# Designing a minibinder against an Actinomycetes DUF4913 protein

A tryptophan at the end of a helix marks this site on the target, a DUF4913 domain-containing protein from Actinomycetes. Around it lie a small hydrophobic patch, several glutamates and a proline-rich loop. All structures and binding outcomes here are model predictions, and experiments might show otherwise.

Target sequence: MADEAREERVEENGEEAPEPVYGSVEEFVTQRFLPMYCRPEGGQFRWCAEWWRHPEAVSRFQAIWHAWEVLRWEPGTGMATWYRDYLDFQLPIILGDTGPFRECTSRRHQEPRPLPHVPAPEGWFDS

Starting binder: MTLLELLKEIKQAAKELYEDASDENDRRLFLLAINLAYNTAKVKDPGKKARLKAIIRAILGFFVLVANGDPTDGIYQEIVANANIQIAKEEAAQ

Modelled complex:
């Protein structure tokens, strides 16, 4: 039986938990977040169809995805924790009008600009 | 993998990620965190479950700080301390 063969292989690898549901942050965003997340366009909502070109957004979505994969195993309150402490915490930052998509529209990407920096004079931070 | 072995692997993976925030080190700790969460769901003792959840939550905070490029010293030390507490209990139980 196929089930018997699977059981032996799983035990040999020492991994008892299933693999992550999504293989990458891209899969998580496109297959779970975007289909679930419905907000009116316009107003204070800022999205970019090329979200993956924004390193800050990718980084924040990665943390959200990691927490989703972990917390979904916690009975009772795992998903409530994920919404409160990860998705709802990060999403106002990601979608806010001061966030990574602030210069974008849903249809048009604007390349993010790093914060400007002027080097400090030599020795400025020396004690 | 026993819970004892898993916790020791988590400490090592957390150390490696703390020292080098590479994608490979991030993924290693991530897979171990999933394993810990999966096994924690099966734990019946409320005290043990609470201690394991604390480790899980510290690891999730670590991922956020790593993703932001923020200092991770405090959260790393919290992971190690909480893992050591439970490791000692597992070793005592054999």

The 94-residue binder meets the target with two helices. Helix 2 lies against the target's loop around Pro20 and reaches its Trp73, while helix 3 covers the target's Val70, Leu71 and Tyr86. Each step makes substitutions in the parent sequence, the best design up to that point.

## 1. A33K+I34V+I56H+L60P

The binder's Ala33 and Ile56 graze the target's Val70, Ile34 rests on target Pro20 and Glu69, and Leu60 covers target Ala67, Val70, Leu71 and Tyr86. With these four substitutions, predicted affinity falls sharply. No reliable binding pose emerges. Proline probably disrupts helix 3 at its hydrophobic contact, though any of the changes could contribute.

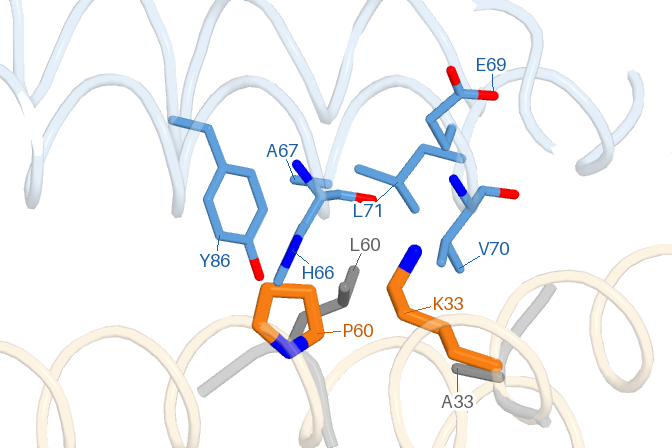
L60P and A33K near target Ala67, Val70, Leu71 and Tyr86, with old side chains gray, new ones orange and target residues blue. In every panel, a dashed line is a polar contact in that particular model; some don't hold up in repeat predictions, and the text doesn't count them.

## 2. A33T+I34V+L60Q+F63Y

The binder's Ala33, Ile34 and Leu60 change again, along with Phe63, which lies against the target's His66. Carrying this set, the binder is severely impaired in modelled binding. It has no dependable placement on the target. Glutamine's polar amide may suit the patch under Leu60 poorly, but its effect is not isolated.

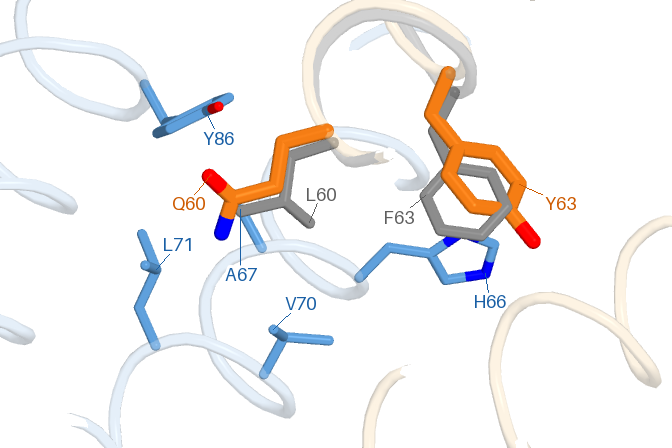
L60Q and F63Y with target His66, Ala67, Val70, Leu71 and Tyr86.

## 3. F30Y

The binder's Phe30, on helix 2, nestles among the target's Pro20, Trp65, His66 and Glu69. F30Y is expected to lower affinity greatly. The complex can no longer be modelled with confidence. Tyrosine adds only a hydroxyl, which suggests that this niche lacks either the room or a hydrogen-bond partner for it.

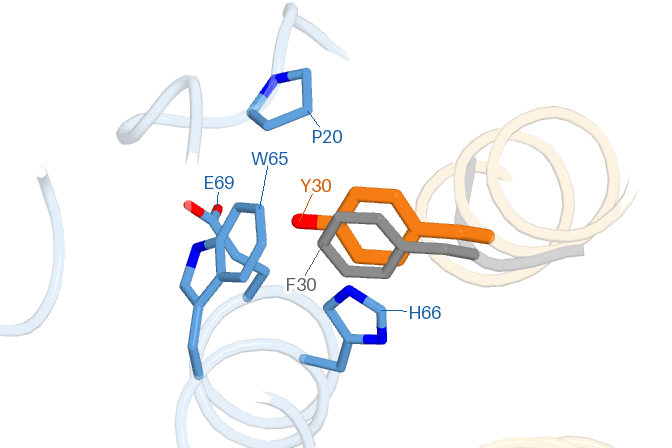
F30Y among target Pro20, Trp65, His66 and Glu69.

## 4. F30L+A37L+K53R+F63I

Besides the binder's Phe30 and Phe63, this step replaces Ala37, which touches target Val70 and Trp73, and Lys53, which forms a salt bridge with target Glu74. The variant is predicted to bind far more weakly than the parent sequence. Its pose is uncertain. Losing two flat rings and crowding position 37 are both plausible causes.

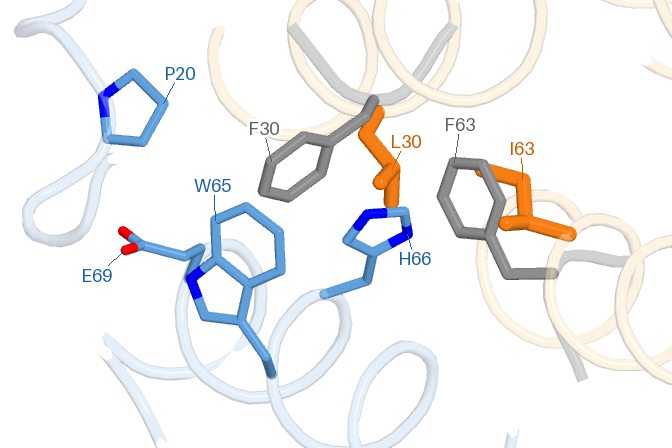
F30L and F63I beside target Pro20, Trp65, His66 and Glu69.

## 5. K53L

The binder's Lys53, on helix 3, lies along the target's Glu74 and pairs with its charge. For K53L, the computed result is a large loss of binding relative to the parent sequence. No convincing pose remains. Leucine offers a carboxylate neither charge nor a hydrogen bond, so a wholly nonpolar side chain may be unwelcome here.

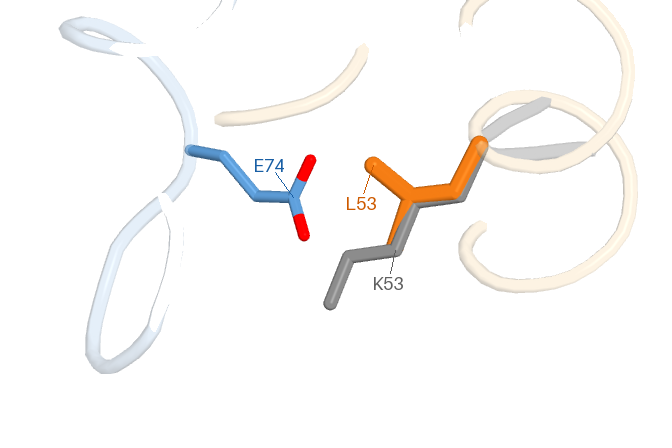
K53L next to target Glu74.

## 6. A33G

The binder's Ala33 only brushes the target's Val70. When glycine takes its place, predicted affinity falls. The faint contact persists, so the contacts do not explain the loss. Removing the methyl group may make this part of helix 2 less stable.

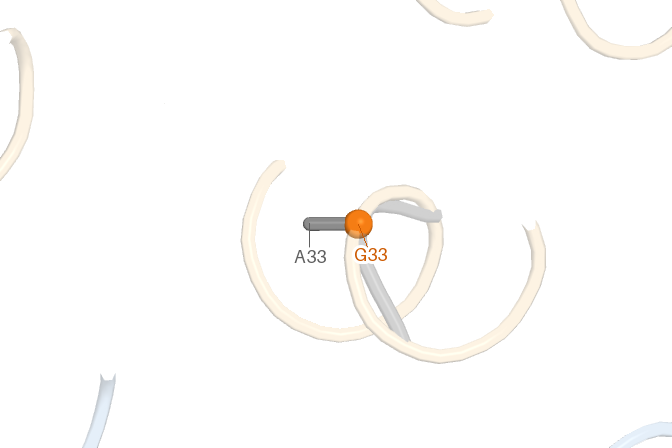
A33G, with no target residue close enough to be drawn.

## 7. R27D+A33L+L60D+V64N

The binder's Arg27 skims target Pro20 and Gly23, Ala33 sits near target Val70, and Leu60 and Val64 both lean on target Tyr86. Carrying these substitutions, the binder is predicted to be much impaired in binding. It finds no settled position. A charge and an amide against the hydrophobic patch are likely to be costly, although the helix 2 changes may matter too.

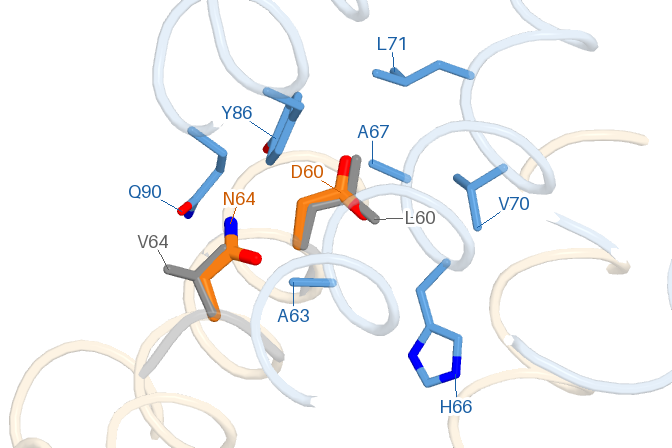
L60D and V64N facing target Ala67, Val70, Leu71, Tyr86 and Gln90.

## 8. N82L

The binder's Asn82, on helix 4, has no lasting contact with the target. N82L is expected to raise affinity. Leucine makes no steady contact either, so any benefit is presumably indirect. It favors helices more than asparagine does and may firm up the fold. N82L joins the parent sequence.

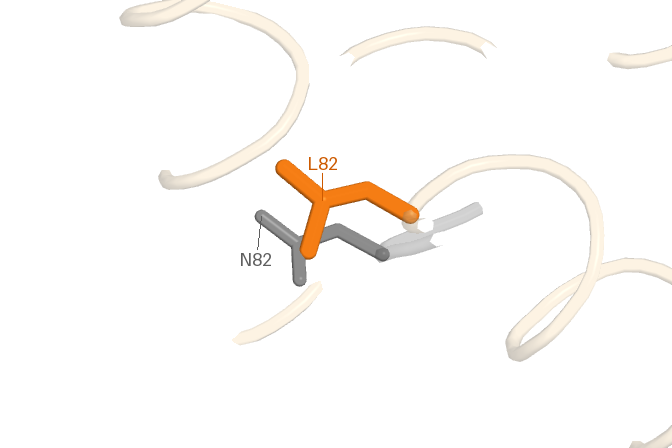
N82L, with no target residue near enough to appear.

## 9. L17Y+A21P+A37G+Q77N

The binder's Ala37 sits against target Val70 and Trp73. Leu17 on helix 1, Ala21 in a loop and Gln77 on helix 4 make no steady target contact. This variant is predicted to bind more strongly than the parent sequence.

Gly37 only grazes the two target residues, and the other three positions stay out of contact. The binder's Ala41 now meets target Trp73, and its Lys49 gains a salt bridge to target Glu74 as Arg57 loses one. The helices may have settled slightly differently, but no single substitution can take the credit. All four are carried forward.

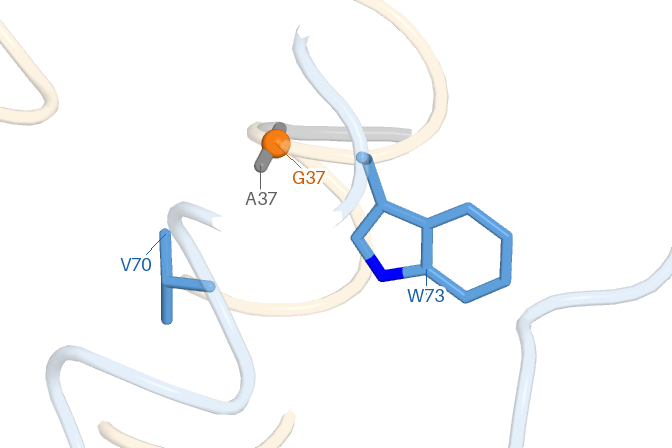
A37G beside target Val70 and Trp73.

## 10. R27V

The binder's Arg27 lightly touches the target's Pro20 and Gly23. For R27V, the modelled result is a loss of binding relative to the parent sequence. Valine has no steady target contact. It may be too short to reach the loop, and its branched shape is less suited to a helix.

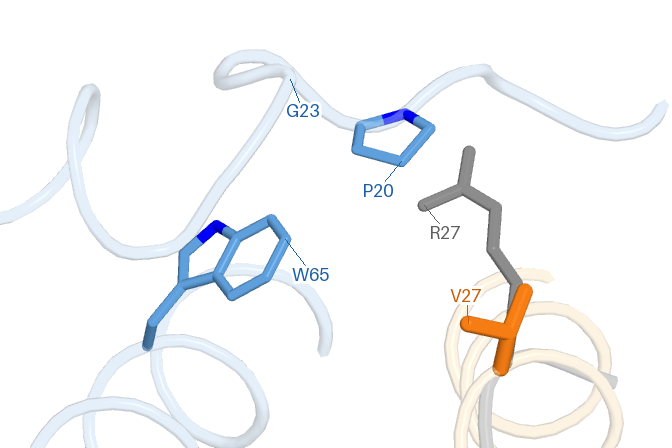
R27V near target Pro20, Gly23 and Trp65.

## 11. I34F+G37L+K49Y+F63S

The binder's Ile34 rests on target Pro18, Pro20 and Glu69, while Gly37 skims target Val70 and Trp73. Its Lys49 pairs with target Glu74, and Phe63 covers target His66. With all four replaced, predicted affinity drops steeply.

Phe34 adds a contact with target Glu19, Leu37 presses on target Val70 and Trp73, and Ser63 touches target Ala63, but Tyr49 loses the salt bridge. Other new contacts include a hydrogen bond from binder Arg27 to the backbone of target Gly23. Meanwhile the binder's Asp26, Phe30 and Tyr38 let go of target His66, Trp65 and Trp73, respectively. Added bulk may displace helix 2 from its established fit, though the causes cannot be separated.

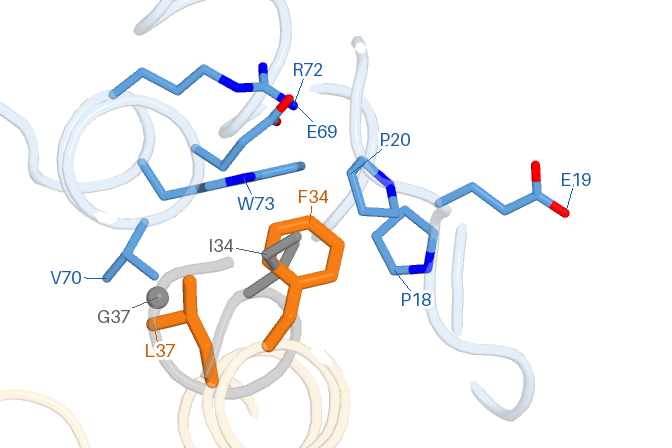
I34F and G37L against target Pro18, Glu19, Pro20, Glu69, Val70 and Trp73.

## 12. Y38P+K49R+V64L+A67H

The binder's Tyr38 lies on target Pro18 and Trp73, and Lys49 pairs with target Glu74. Its Val64 and Ala67 touch target Tyr86 and Ser59, respectively. Carrying this set, the binder is heavily impaired in computed binding. No trustworthy pose results. Proline within helix 2 is one suspect, and crowding from the larger residues at 64 and 67 is another.

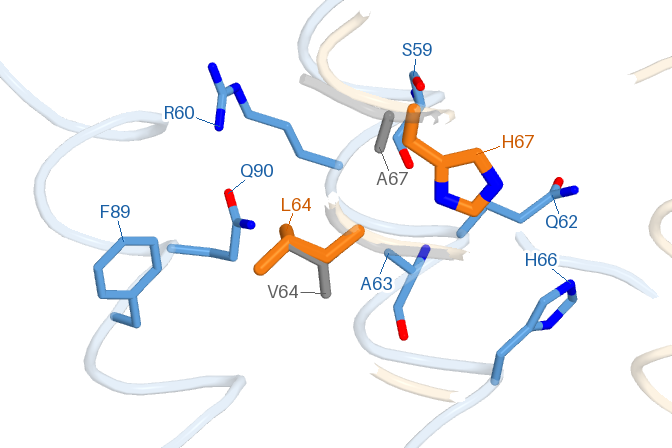
A67H and V64L near target Ser59, Arg60, Ala63, Phe89 and Gln90.

## 13. N68Q

The binder's Asn68, on helix 3, hydrogen-bonds to the target's Arg60. N68Q is expected to raise affinity. Gln68 bonds to target Gln90 instead. The extra methylene probably lets the same amide group reach a better-placed partner. N68Q enters the parent sequence.

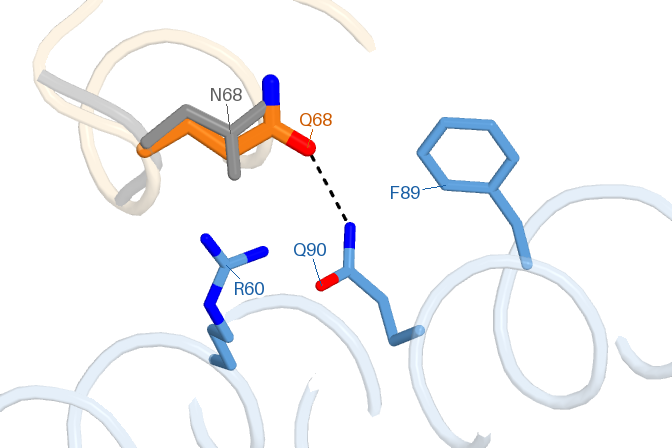
N68Q with target Arg60, Phe89 and Gln90.

## 14. R27M+A33V+K49L+F63R

The binder's Arg27 brushes target Pro20 and Gly23, and Ala33 brushes target Val70. Its Lys49 pairs with target Glu74, and Phe63 lies on target His66. The variant is expected to show much weaker binding than the parent sequence.

The pose shifts, and Met27 loses contact. The binder's Val33 and Ile56 meet target Val70, Leu49 touches target Pro75, Arg63 hydrogen-bonds to target His66, and Arg57 engages target Glu74 and Thr81. However, binder Asp26 loses its hydrogen bonds to target Gln62 and His66, and Phe30 leaves target Pro20. The new contacts apparently cannot make up for dislodging this end of helix 2.

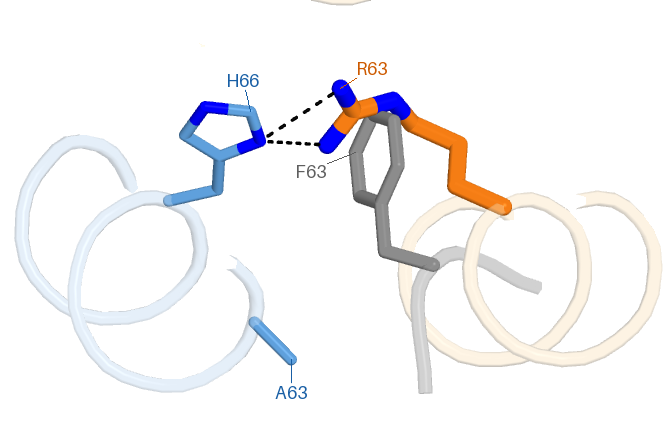
F63R beside target Ala63 and His66.

## 15. T40L

The binder's Thr40, on helix 2, is just within reach of the target's Glu74. For T40L, the predicted result is weaker binding than the parent sequence. Leucine rests against Glu74, whose salt bridge passes from binder Lys49 back to Arg57, and binder Ala41 loses target Trp73. The larger side chain seems to undo the arrangement that appeared in step 9.

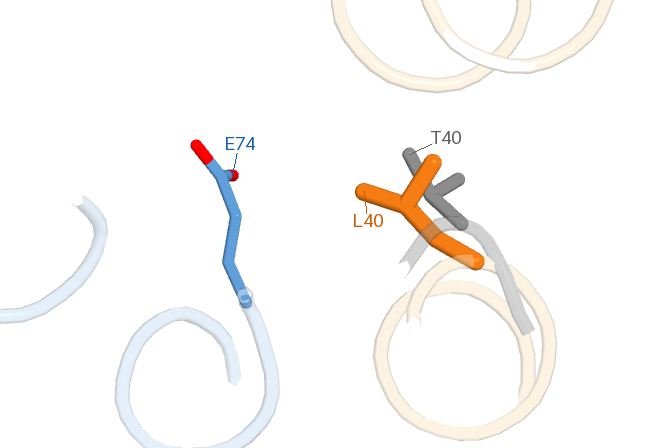
T40L next to target Glu74.

## 16. Y38K

The binder's Tyr38 contacts the target's Glu16, Pro18 and Trp73. With lysine in its place, predicted affinity holds about steady. Lys38 still lies on target Pro18 and Trp73 and forms a salt bridge with target Glu15, while binder Asn35 gains a contact with Pro18. Lysine's carbon chain and charge probably compensate for the ring. The parent sequence keeps tyrosine.

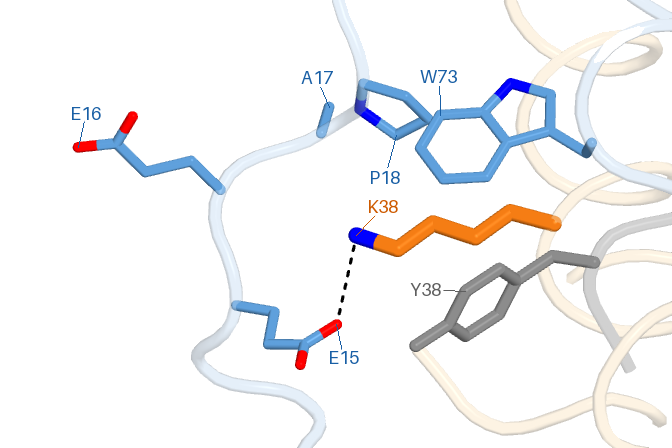
Y38K among target Glu15, Glu16, Ala17, Pro18 and Trp73.

## 17. K53Q

The binder's Lys53 now lies against target Glu74, with Lys49 supplying the salt bridge. Carrying K53Q, the binder is essentially unchanged in modelled binding. Glutamine only grazes Glu74. The contrast with K53L may reflect glutamine's polarity, or Lys49 having since taken over the charge pairing. The parent sequence keeps Lys53.

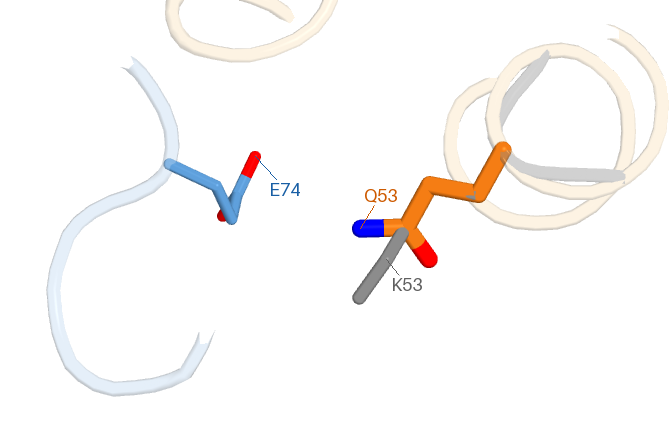
K53Q near target Glu74.

## The resulting design

The best design is the one from step 13: MTLLELLKEIKQAAKEYYEDPSDENDRRLFLLAINLGYNTAKVKDPGKKARLKAIIRAILGFFVLVAQGDPTDGIYNEIVALANIQIAKEEAAQ

It carries L17Y+A21P+A37G+N68Q+Q77N+N82L. Its interface is modelled with confidence, and it is predicted to bind far better than the starting binder. Four of its six substitutions make no steady target contact.

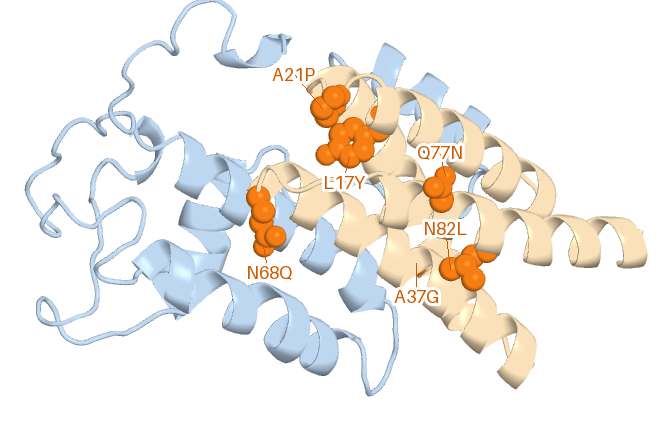
The final complex, with the target pale blue, the binder pale orange and side chains that differ from the start as orange spheres.

## What this target wants from a binder

The predictions favor keeping the binder's nonpolar face intact. Phe30 fits among target Pro20, Trp65, His66 and Glu69, where even tyrosine is poorly tolerated. The binder's Ile34 covers the target's loop prolines, Phe63 covers target His66, and Leu60 and Val64 cover the patch around target Tyr86. Every variant altering these four fares much worse, though always with other substitutions present.

Near target Val70 and Trp73, the models favor small binder residues: Ala33, Gly37 and Ala41, with alanine preferred to glycine at 33. Binder position 38 accepts tyrosine or lysine, both long enough to lie across target Pro18 and Trp73.

Around the rim, they favor polar partners. In the final model, the binder's Asp26 bonds to target Gln62 and His66, Gln68 bonds to target Gln90, and Lys42 and Lys49 pair with target Glu16 and Glu74. Arginine is preferred to valine at binder position 27, and glutamine can replace Lys53 when Lys49 pairs with target Glu74.

The predictions argue against leucine at binder positions 40 and 53 beside that glutamate and, less directly, against proline in the contact helices or polar groups at position 60. They also favor exploring the supporting fold, as with Leu82, over adding contacts that pull helix 2 out of place.